The target is a bacterial lipoyl-binding domain-containing protein, or one domain of it: MQEIRAELSGSVWKVLVSVGDSVERDQEIMILESMKMEIPVVAPAAGTIGSIEVAEGVAVETGDLLAKVAVP

The starting binder is a 119-residue nanobody: EVQLLESGGGLVQPGGSLRLSCAASGRSLSRASIAWFRQAPGKERELVSEIDFKGDTDYADSVKGRFTISRDNSKNTLYLQMNSLKPEDTAVYYCNARYYRRGVEYDYWGQGTLVTVSS

The site centres on target residues Glu33 to Pro40, where a loop carrying Met35 and Lys36 joins two strands. Glu7, Leu8, Trp13 and Glu28 add to this mix of acidic and nonpolar surface, which the nanobody meets with its three binding loops, CDR1 to CDR3. Numbering is sequential along each chain, and every substitution is in the binder. No experiment stands behind these structures or binding outcomes; all are computed predictions. Each mutant is built from, and compared with, the best design so far, called the template.

## Mutant 1: Arg31→Met and Asp52→Leu

The binder bearing Arg31→Met and Asp52→Leu is predicted to hold the target less well than the starting template. Arg31, in CDR1, forms salt bridges with target Glu28 and Glu38, while Asp52, in CDR2, rests against target Lys36 near Glu33. The mutant cannot be placed reliably. Methionine's inability to form salt bridges is a plausible cause, but leucine may share the blame.

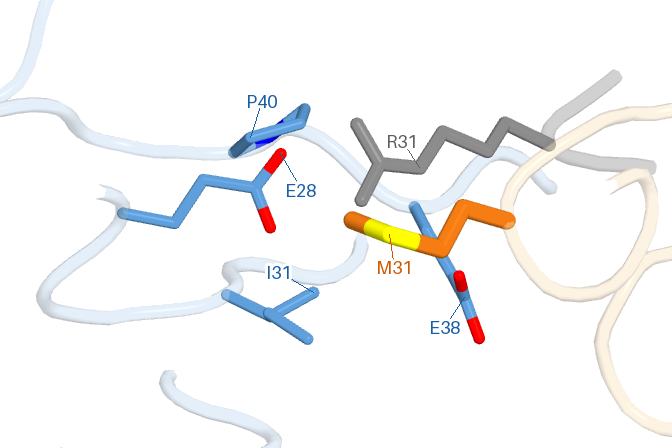
Arg31→Met near target Glu28, Glu38 and Pro40, with the old side chain gray, the new one orange and target residues blue. Here and below, any dashes link polar atoms that lie close in one sampled model; some don't hold up in repeat predictions, and the text doesn't count them.

## Mutant 2: Phe53→Tyr

What Phe53→Tyr does is reduce predicted binding. Phe53, in CDR2, nestles among target Trp13, Glu33, Lys36, Met37 and Glu38, and its backbone hydrogen-bonds to that of Lys36. Tyrosine adds only a hydroxyl, which may lack room or a polar partner here, although no dependable pose is available to confirm this.

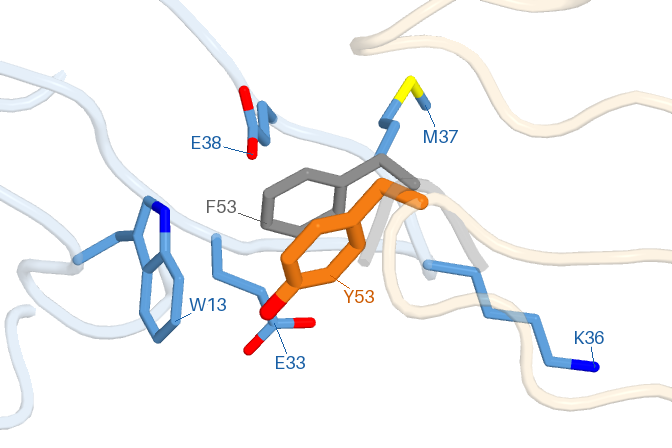
Phe53→Tyr among target Trp13, Glu33, Lys36, Met37 and Glu38.

## Mutant 3: Phe53→Arg

There is reason to expect that Phe53→Arg weakens binding. A cation might seem suited to target Glu33 and Glu38, but it replaces a ring that lies against Trp13 and Met37 as well. Arginine's own contacts are uncertain; presumably charge does not repay the lost packing.

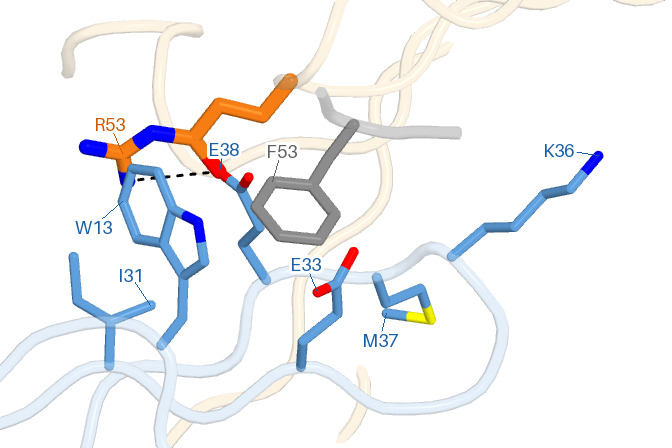
Phe53→Arg with target Trp13, Ile31, Glu33 and Glu38.

## Mutant 4: Phe53→Lys

Phe53→Lys amounts to a predicted setback. The modelled complex is too uncertain to assign new contacts, but a slender, flexible chain probably cannot cover the surface that the flat ring covers.

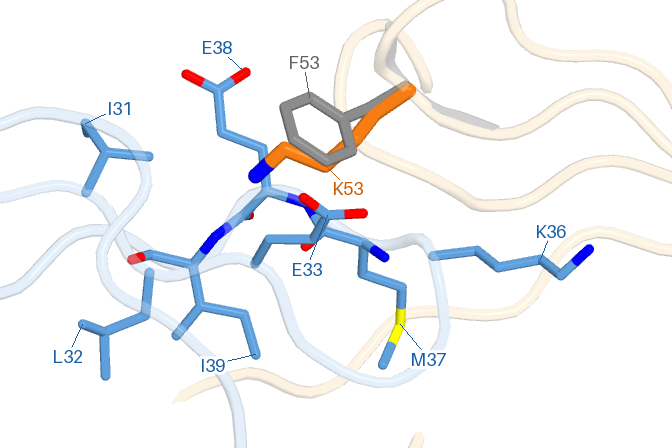
Phe53→Lys, laid onto the earlier design's pose, beside target Glu33, Lys36, Met37 and Glu38.

## Mutant 5: Glu105→Ile

Computed binding by the Glu105→Ile mutant surpasses that of the template. Glu105, in CDR3, only grazes target Met35 and Met37, whereas isoleucine packs against both. A hydrocarbon side chain likely suits these methionines better than a carboxylate, which is costly to withdraw from water. This mutant becomes the template.

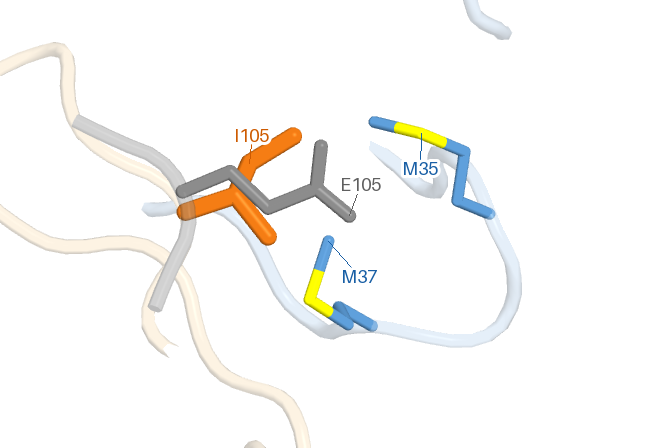
Glu105→Ile beside target Met35 and Met37.

## Mutant 6: Phe53→Lys

Phe53→Lys, when placed in the new template, shifts predicted binding sharply for the worse. Again no trustworthy pose emerges. The packing added by binder Ile105 apparently cannot stand in for the ring's contacts around target Trp13.

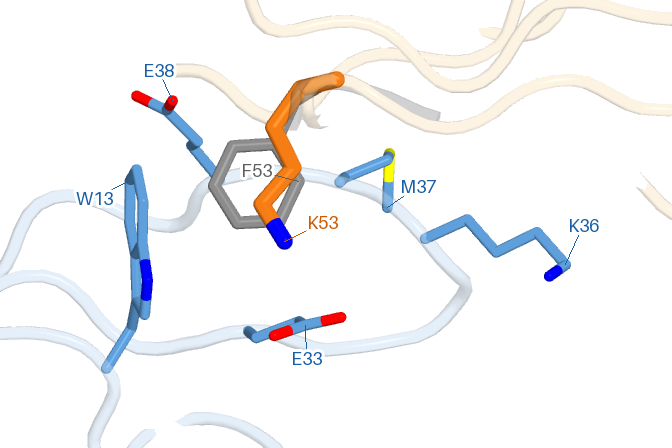
Phe53→Lys among target Trp13, Glu33, Lys36, Met37 and Glu38.

## Mutant 7: Phe53→Arg

The binder bearing Phe53→Arg is expected to grip the target more weakly than the template does. Its placement is unresolved, but both cations have now lost on two templates, suggesting that shape and nonpolar surface matter more here than attraction to the target's glutamates.

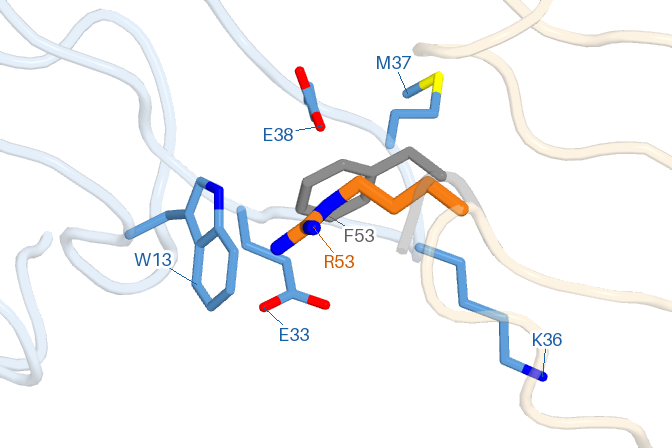
Phe53→Arg near target Trp13, Glu33 and Glu38.

## Mutant 8: Phe53→Gly

The effect of Phe53→Gly is to lower computed binding. Glycine could in principle keep the backbone hydrogen bond to target Lys36, though the model is too unsure to show it. Since removing the side chain also hurts, the ring probably contributes in its own right.

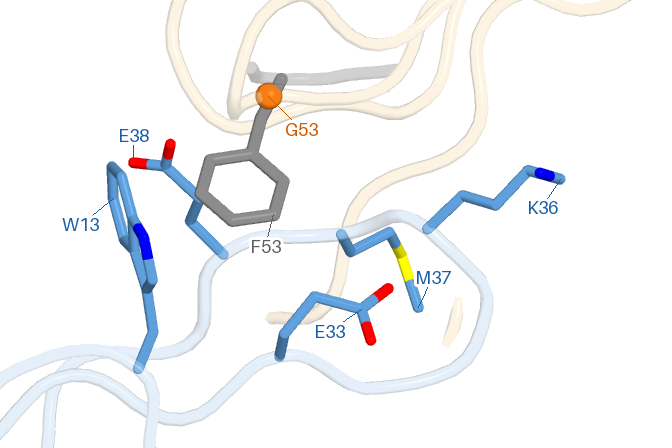
Phe53→Gly with target Trp13, Lys36 and Met37.

## Mutant 9: Phe53→Tyr and Arg98→Tyr

Together, Phe53→Tyr and Arg98→Tyr can be expected to make binding far weaker. Arg98, in CDR3, merely brushes target Met35 and Met37, and neither tyrosine can be located with confidence. Phe53→Tyr is already unfavorable alone on the starting template, so the share owed to position 98 is unclear.

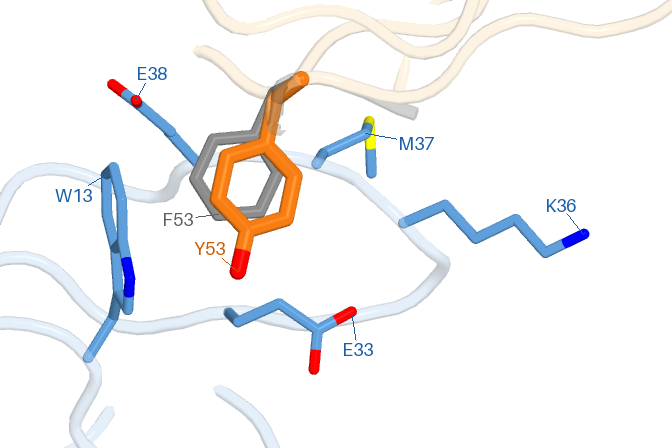
Phe53→Tyr beside target Trp13, Glu33 and Met37.

## Mutant 10: Ser33→Met and Arg98→Leu

The prediction for Ser33→Met with Arg98→Leu is a neutral change. In CDR1, methionine lies against target Lys36 as serine does. Leucine settles on target Met37, replacing arginine's glancing contact with Met35 and Met37. The two effects may be small or may cancel, and the template is unchanged.

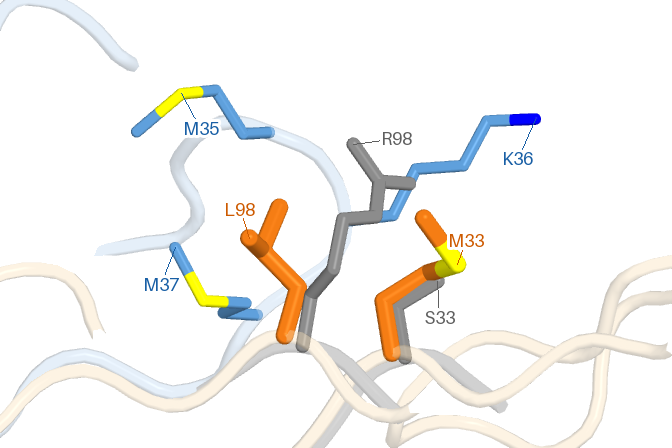
Ser33→Met and Arg98→Leu with target Met35, Lys36 and Met37.

## Mutant 11: Phe53→Ser and Tyr100→Phe

Modelled binding with Phe53→Ser and Tyr100→Phe trails that of the template. Tyr100, in CDR3, hydrogen-bonds to target Glu7 and rests on Leu8, Met37 and Ile39. The mutant, whose pose is uncertain, gives up both this tyrosine's hydroxyl and the ring at 53; either loss could matter.

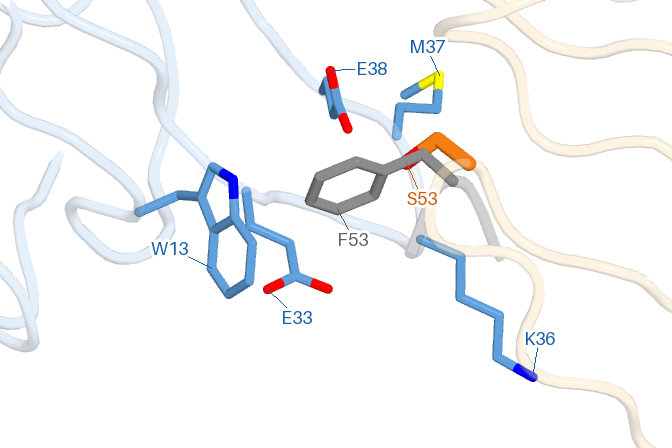
Phe53→Ser near target Trp13, Glu33 and Lys36.

## Mutant 12: Asp52→Ser

Introduced into the template, Asp52→Ser shifts predicted binding favorably. Aspartate touches target Lys36 but also holds a negative charge close to target Glu33. Serine keeps the contact without the charge, so relief of repulsion is the likely explanation, even though binder Asp56 now lies near Glu33. Ser52 is carried forward.

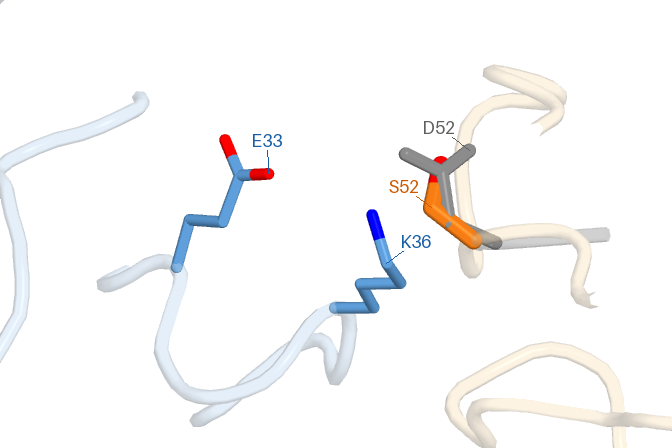
Asp52→Ser beside target Glu33 and Lys36.

## Mutant 13: Phe53→Glu and Tyr100→Ile

The binder bearing Phe53→Glu and Tyr100→Ile is predicted to hold the target far less well than the template. Two well-packed aromatic rings disappear, along with the hydroxyl available to target Glu7, and an acid enters a position near target Glu33 and Glu38. Without a credible pose, these possible causes cannot be separated.

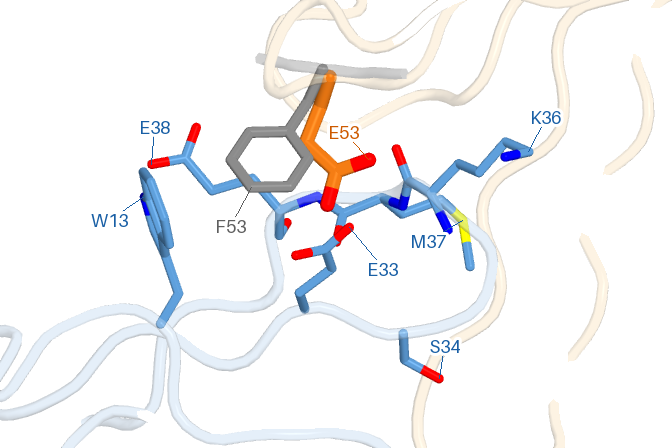
Phe53→Glu, laid onto the earlier design's pose, near target Trp13, Glu33 and Glu38.

## Mutant 14: Ser33→Ala and Tyr99→Thr

What Ser33→Ala and Tyr99→Thr jointly do is boost computed binding. Alanine meets target Lys36 as serine does, and threonine in CDR3 only skims target Met37, like the tyrosine before it. The contacts do not explain the gain. Both substitutions enter the template.

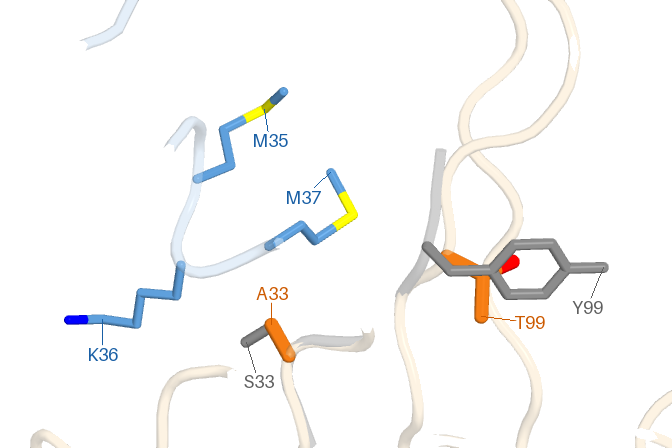
Ser33→Ala and Tyr99→Thr with target Met35, Lys36 and Met37.

## Mutant 15: Ile34→Leu and Arg98→Leu

There is reason to expect stronger binding from Ile34→Leu with Arg98→Leu. Binder position 34, in CDR1, has no persistent target contact before or after. Arg98 by now leans on target Met37, and leucine does likewise, perhaps as a better nonpolar match. Yet Arg98→Leu brings no gain alongside Ser33→Met in mutant 10, so the credit stays with the pair. Both are retained.

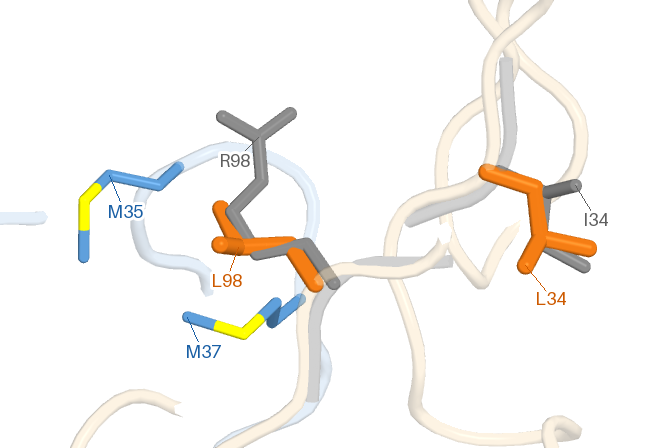
Arg98→Leu and Ile34→Leu with target Met35 and Met37.

## Mutant 16: Arg31→Thr and Ser52→Gly

Arg31→Thr with Ser52→Gly is a predicted setback. Threonine keeps the backbone hydrogen bond and packing with target Glu38, but loses the salt bridges to Glu28 and Glu38 and the contact with Pro40. Glycine scarcely reaches target Lys36. A new salt bridge from binder Asp56 to Lys36 appears not to compensate, and the template stands.

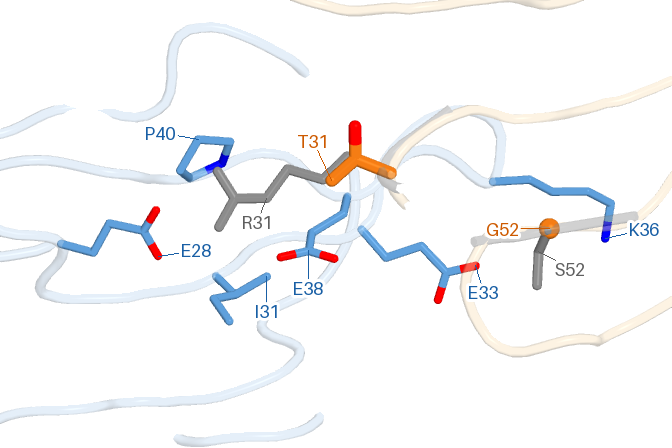
Arg31→Thr and Ser52→Gly with target Glu28, Lys36, Glu38 and Pro40.

## The resulting design

The best design overall is mutant 15: EVQLLESGGGLVQPGGSLRLSCAASGRSLSRAALAWFRQAPGKERELVSEISFKGDTDYADSVKGRFTISRDNSKNTLYLQMNSLKPEDTAVYYCNALTYRRGVIYDYWGQGTLVTVSS

It carries Ser33→Ala, Ile34→Leu, Asp52→Ser, Arg98→Leu, Tyr99→Thr and Glu105→Ile. Its predicted binding is far better than that of the starting binder, and its interface is modelled with confidence.

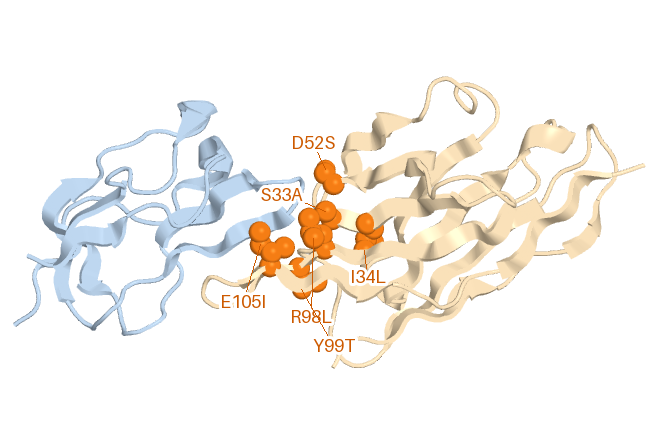
The whole final complex, with the target pale blue, the binder pale orange and side chains that differ from the start as orange spheres.

The predictions favor a binder anchored by Phe53, against target Trp13 and Met37. They also favor keeping Arg31, paired with target Glu28 and Glu38, and Tyr100, spanning target Glu7 and the adjacent nonpolar patch, although these two are altered only alongside other substitutions. Binder Lys54, never varied, supplies a salt bridge to target Glu33.

Around this core, the favored binder residues are a nonpolar isoleucine at 105, facing target Met35, and a small, neutral serine at 52, against target Lys36. Ala33 with Thr99, and Leu34 with Leu98, are supported as pairs. The predictions argue against acids at binder positions 52 and 105, against surrendering Arg31's salt bridges, and most consistently against replacing Phe53, even with tyrosine.